# Fitting a minibinder to a CBS domain-containing protein

An arginine projects from a helix of our target, a CBS domain-containing protein. It offers a binder a positive charge, hydrogen bond donors and a long stem to rest against, with acidic loops close by. Its partner here is an 83-residue minibinder. All structures and outcomes below are computed predictions, plausible but untested by experiment.

Target sequence: MTRVPITPLIRTQYLTLAPETPIRRATALLVESREAVAPVLHDDGQMVGLLTQKDCFRSALHASYYREWTGNVSDHMSRTVVFADANDDLIKLAEMFLAYPHRILPVCDAEQLVGLVHRSDILTELVRLG

Starting binder: SEARRQAAELRARLEEAERRLAAGERVEDIDLPYQPMNKLNQLLAEIRRAGGKPTPEQARLIEEWKEVNRLMREGDRLLLAAQ

That arginine, target Arg25, meets a binder loop at Leu32, Pro33 and Tyr34, and the binder's third helix at Asp76 and Leu79. The second helix reaches toward target Gly45 and Val114. Each round mutates the template, the best binder so far.

## Round 1: Glu28Asp

Glu28Asp is predicted to preserve the template's affinity. The loop glutamate only grazes target Arg24, whereas aspartate forms a salt bridge with it, as does binder Asp29. Binder Tyr34 loses contact with target Leu17, however, perhaps offsetting the gain. The template stays.

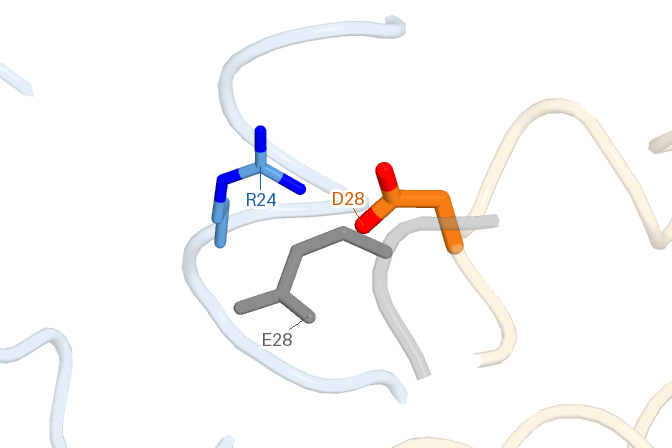
Glu28Asp beside target Arg24, with the old side chain gray, the new one orange and the target residue blue. In every panel, a dashed line is a polar contact in that particular model; only those that persist from model to model count as bonds in the text.

## Round 2: Asn69Leu and Asp76Lys

With Asn69Leu and Asp76Lys, the binder's modelled hold loosens sharply, and no reliable pose emerges. Leucine cannot reproduce Asn69's hydrogen bond to the target Asp43 backbone, and lysine puts a positive charge where Asp76 paired with target Arg25. Either could be responsible, and both are dropped.

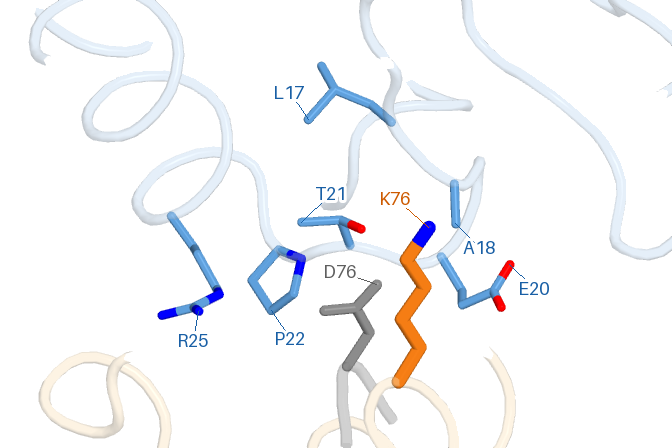
Asp76Lys with target Glu20, Thr21, Pro22 and Arg25.

## Round 3: Asn38Tyr and Arg48Tyr

Introducing Asn38Tyr and Arg48Tyr leaves predicted affinity about the same. Tyr38 lies against target Gln13 and Tyr14, while Tyr48 keeps contact with target Asp109 and adds Ala86 and Val114. Binder Asn41 loses its hydrogen bond to target Gly45, suggesting a trade. Neither mutation is kept.

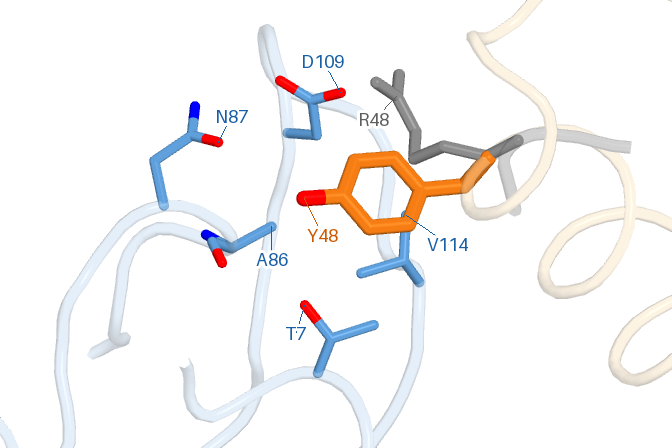
Arg48Tyr near target Ala86, Asp109 and Val114, with the old binder overlaid on the new pose.

## Round 4: Glu28Tyr and Leu32Val

The bottom line on Glu28Tyr and Leu32Val is poorer predicted binding, so the template stands. Leu32's backbone bonds to target Arg25, and branched valine might distort that loop. With no dependable pose, tyrosine is just as much a suspect.

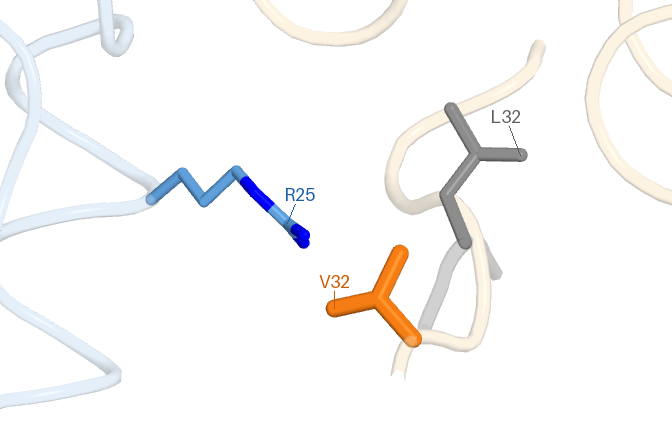
Leu32Val beside target Arg25, with the variant overlaid on the earlier pose.

## Round 5: Met37Arg and Lys66Arg

With Met37Arg and Lys66Arg, the modelled complex seems about as tightly bound. Met37 only brushes target Thr16, while Arg37 makes a backbone hydrogen bond to it and touches target Ala18 and Leu41. Position 66 loses its faint contact with target Asp43. The pair is set aside.

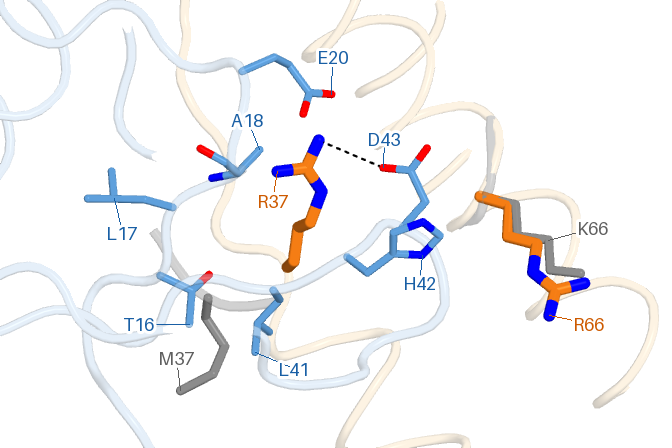
Met37Arg and Lys66Arg with target Thr16, Ala18, Leu41 and Asp43, the old binder overlaid on the new pose.

## Round 6: Arg77Ala

Arg77Ala is expected to match the template's affinity and is not adopted. It removes a salt bridge from the third helix to target Glu20, so that pairing appears dispensable, perhaps because binder Arg73 also reaches this glutamate.

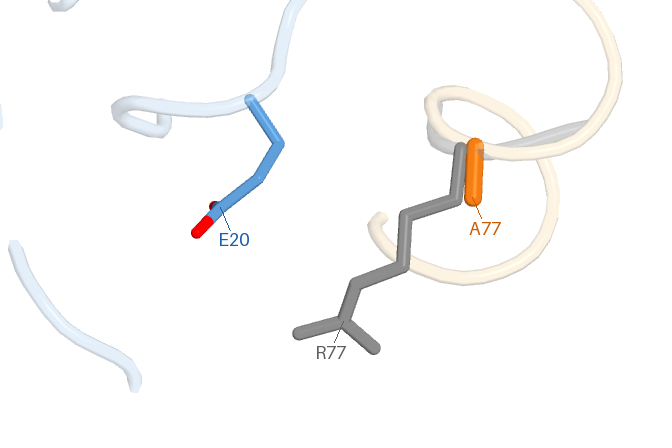
Arg77Ala beside target Glu20.

## Round 7: Arg49Tyr and Gln83Phe

With Arg49Tyr and Gln83Phe, the predicted grip loosens, and both are discarded. Arg49 has no lasting target contact, and terminal Gln83 only skims the target around Pro22 and Trp69. The variant's pose is uncertain, leaving the loss unexplained.

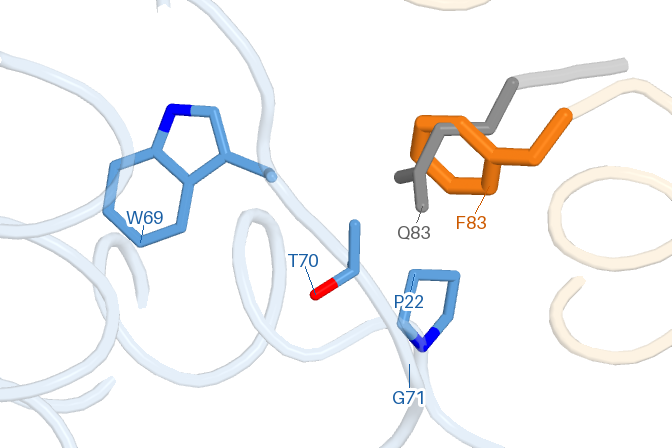
Gln83Phe with target Pro22, Trp69, Thr70 and Gly71.

## Round 8: Asn41Phe and Asp76Ile

Introducing Asn41Phe and Asp76Ile greatly decreases computed affinity, with no trustworthy pose. These hydrophobic side chains cannot replace Asn41's hydrogen bonds to the target backbone at Gly45 and Leu113, or Asp76's polar links to target Thr21 and Arg25. Their effects cannot be separated, and neither survives.

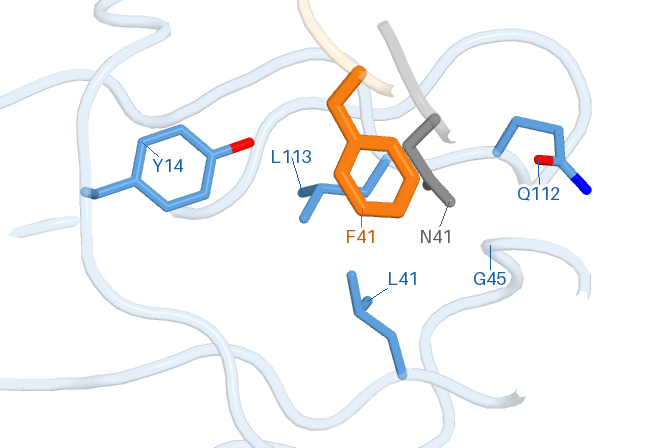
Asn41Phe with target Gly45, Gln112 and Leu113.

## Round 9: Gln42Tyr

The verdict on Gln42Tyr is that predicted binding is essentially unaffected. On the second helix, a hydrogen bond to the target Thr12 backbone gives way to packing against the same residue, apparently an even exchange. Glutamine stays.

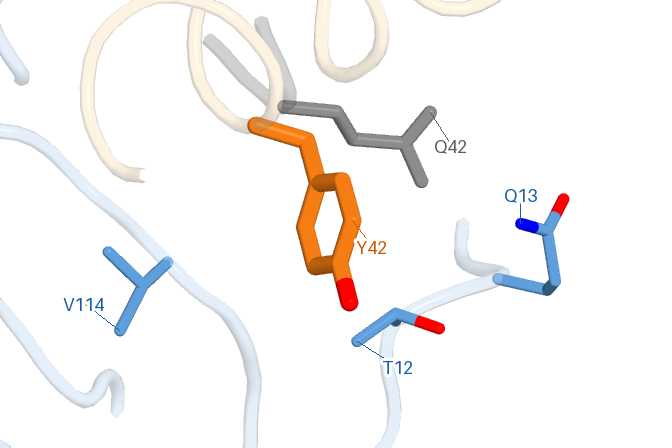
Gln42Tyr with target Thr12, Gln13 and Val114.

## Round 10: Met37Arg

With Met37Arg alone, the modelled complex seems more tightly bound, and this becomes the template. A glancing contact again becomes a backbone hydrogen bond to target Thr16, with packing against target Ala18. The comparison suggests that Lys66Arg masked this benefit in round 5.

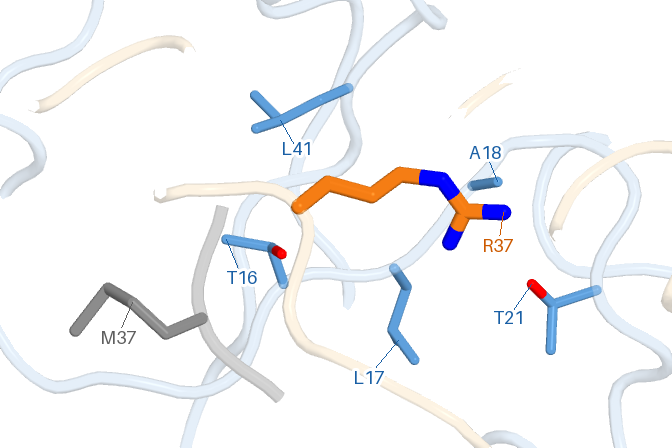
Met37Arg near target Thr16, Leu17 and Ala18, with the old binder overlaid on the new pose.

## Round 11: Asp76Glu

Asp76Glu is predicted to reduce affinity relative to the new template. Glutamate still bonds to target Thr21 and pairs with Arg25, but binder Leu32 and Tyr34 lose hydrogen bonds to target Arg25 and Thr16. The extra length may unsettle that loop, and aspartate stays.

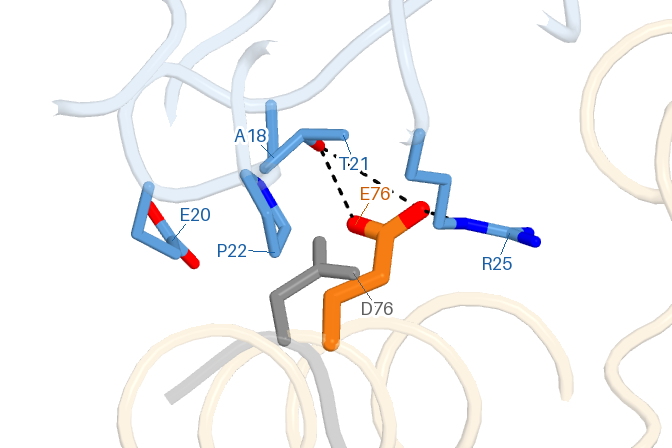
Asp76Glu with target Thr21, Pro22 and Arg25.

## Round 12: Asn41Gln

With Asn41Gln, the computed hold weakens. Asparagine bonds to target Gly45, Gln112 and Leu113, whereas glutamine merely rests against target Leu41. One more carbon probably carries the amide out of position, so the template is unchanged.

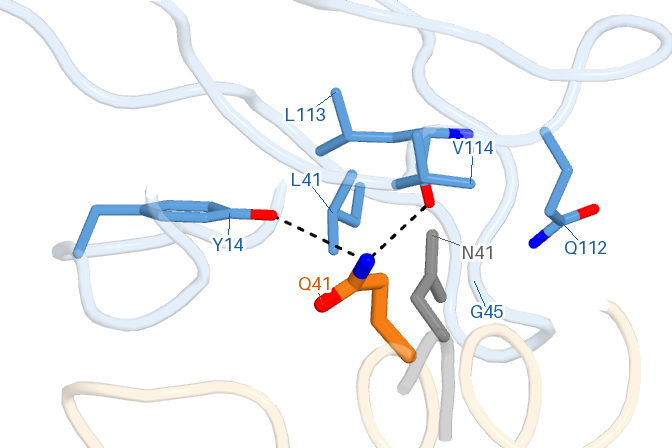
Asn41Gln with target Leu41, Gly45, Gln112 and Leu113.

## Round 13: Arg37Gln

Introducing Arg37Gln lowers predicted affinity. The backbone bond to target Thr16 persists, but packing shifts from target Ala18 to Leu41, and binder Asn69 releases target Asp43. Arginine is retained, its reach and charge perhaps better suited to this acidic neighborhood.

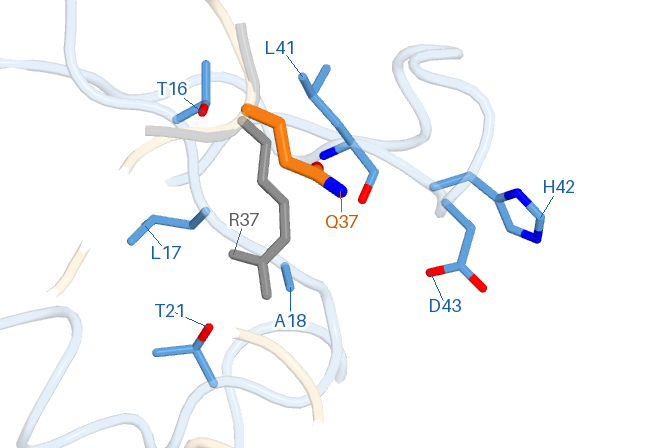
Arg37Gln with target Thr16, Ala18, Leu41 and Asp43.

## Round 14: Asn69Leu and Leu80Val

The upshot of Asn69Leu and Leu80Val is far poorer predicted binding, and neither is kept. Leucine cannot hydrogen bond to target Asp43 as Asn69 does, and valine may fall short of target Pro22 and Asn72, which Leu80 covers. Without a credible pose, both explanations are tentative.

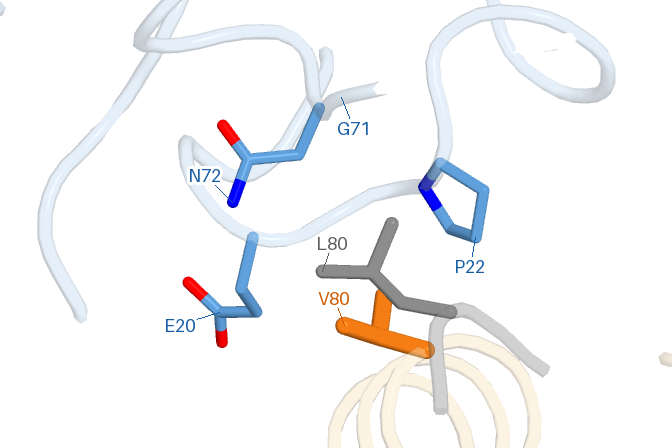
Leu80Val near target Pro22 and Asn72.

## Round 15: Gln35Phe and Met72Gln

With Gln35Phe and Met72Gln, the modelled complex seems much more tightly bound, and both join the template. Neither position, in the loop and third helix respectively, steadily touches the target before or after. Yet binder Tyr34 gains a hydrogen bond to the target Ala18 backbone, and binder Arg37 settles against target Thr16 and Leu17. One or both mutations may help seat the loop indirectly.

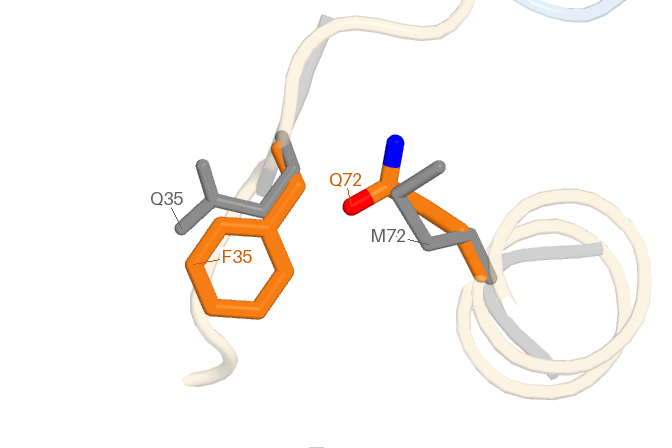
Gln35Phe and Met72Gln, with no target residue close enough to draw.

## Round 16: Ala22Arg and Gly75Val

Ala22Arg and Gly75Val are predicted to reduce affinity, so the template stands. Position 22, on the first helix, makes no stable target contact, while Val75 grazes target Arg25. Binder Arg37 loses packing against target Thr16, and binder Asn38 its bond to target Tyr14, hinting at a displaced loop.

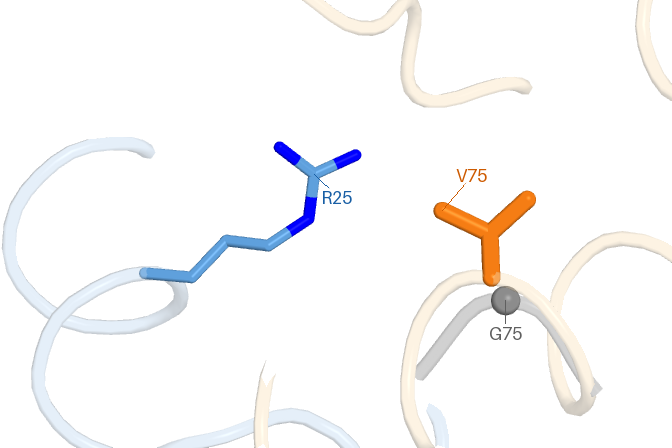
Gly75Val beside target Arg25.

## Round 17: Ala45Arg and Lys66Arg

With Ala45Arg and Lys66Arg, the expected hold slackens. Where Ala45 only brushes target Val114, arginine presses against it and forms a salt bridge with target Asp109. But position 66 loses its light contacts, and binder Arg37 stops packing against target Thr16 and Leu17, possibly outweighing the new bridge. Both are dropped.

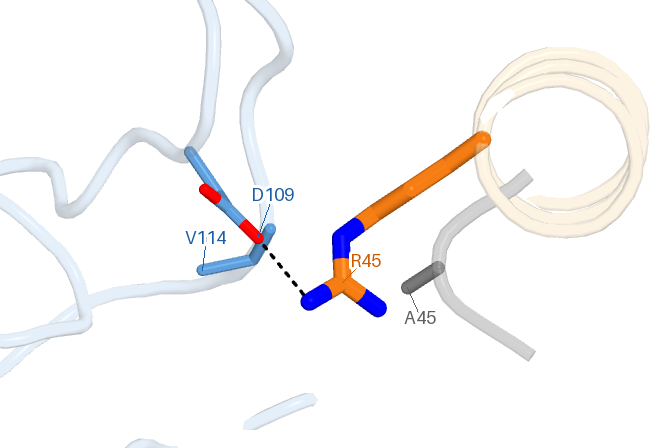
Ala45Arg with target Asp109 and Val114.

## Round 18: Ala45Arg and Leu71Val

Introducing Ala45Arg and Leu71Val sharply decreases predicted affinity. Arg45 touches target Val114 without the salt bridge, and binder Arg37 loses the same packing. Position 71 has no steady target contact either way, so valine might act by weakening the binder's third helix. Neither is carried forward.

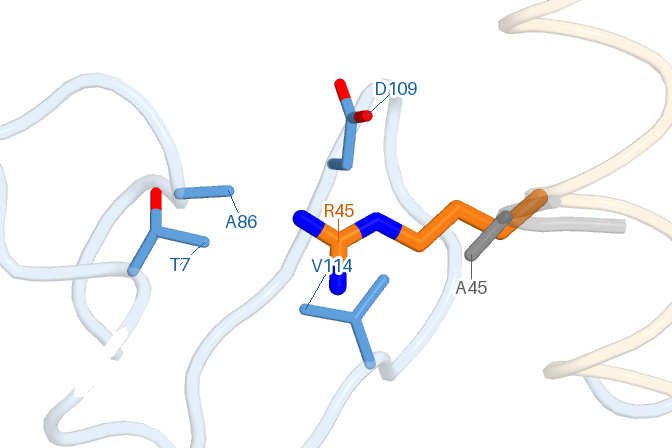
Ala45Arg with target Thr7, Ala86, Asp109 and Val114.

## What this target wants

The best design comes from round 15. It carries Gln35Phe, Met37Arg and Met72Gln, and is predicted to bind far better than the start.

Final binder: SEARRQAAELRARLEEAERRLAAGERVEDIDLPYFPRNKLNQLLAEIRRAGGKPTPEQARLIEEWKEVNRLQREGDRLLLAAQ

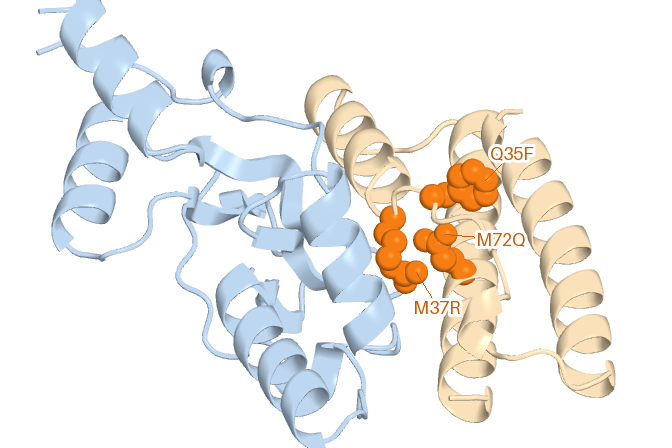
The final complex, with the target pale blue, the binder pale orange and the mutated side chains as orange spheres.

The predictions favor a binder loop seated closely against the target. The backbones of binder Leu32 and Pro33 bond to target Arg25, the aromatic Tyr34 lies on target Leu17, Arg25 and Leu29, and a long, positive Arg37 spans target Thr16, Ala18 and Asp43. Binder Phe35 and Gln72, tested only together, appear to support this arrangement.

On the binder's helices, the predictions favor short polar side chains: Asn41 for the target backbone at Gly45 and Leu113, and Asp76 for target Thr21 and Arg25. Even one extra carbon is unfavorable at either position. Binder Asn69 and the hydrophobic Leu80 also look worth keeping, though that evidence comes from paired mutations, while positions 42 and 77 seem more forgiving.

The modelled results argue against making those polar anchors hydrophobic, reversing the charge at binder position 76, or adding contacts elsewhere at the expense of the loop's fit.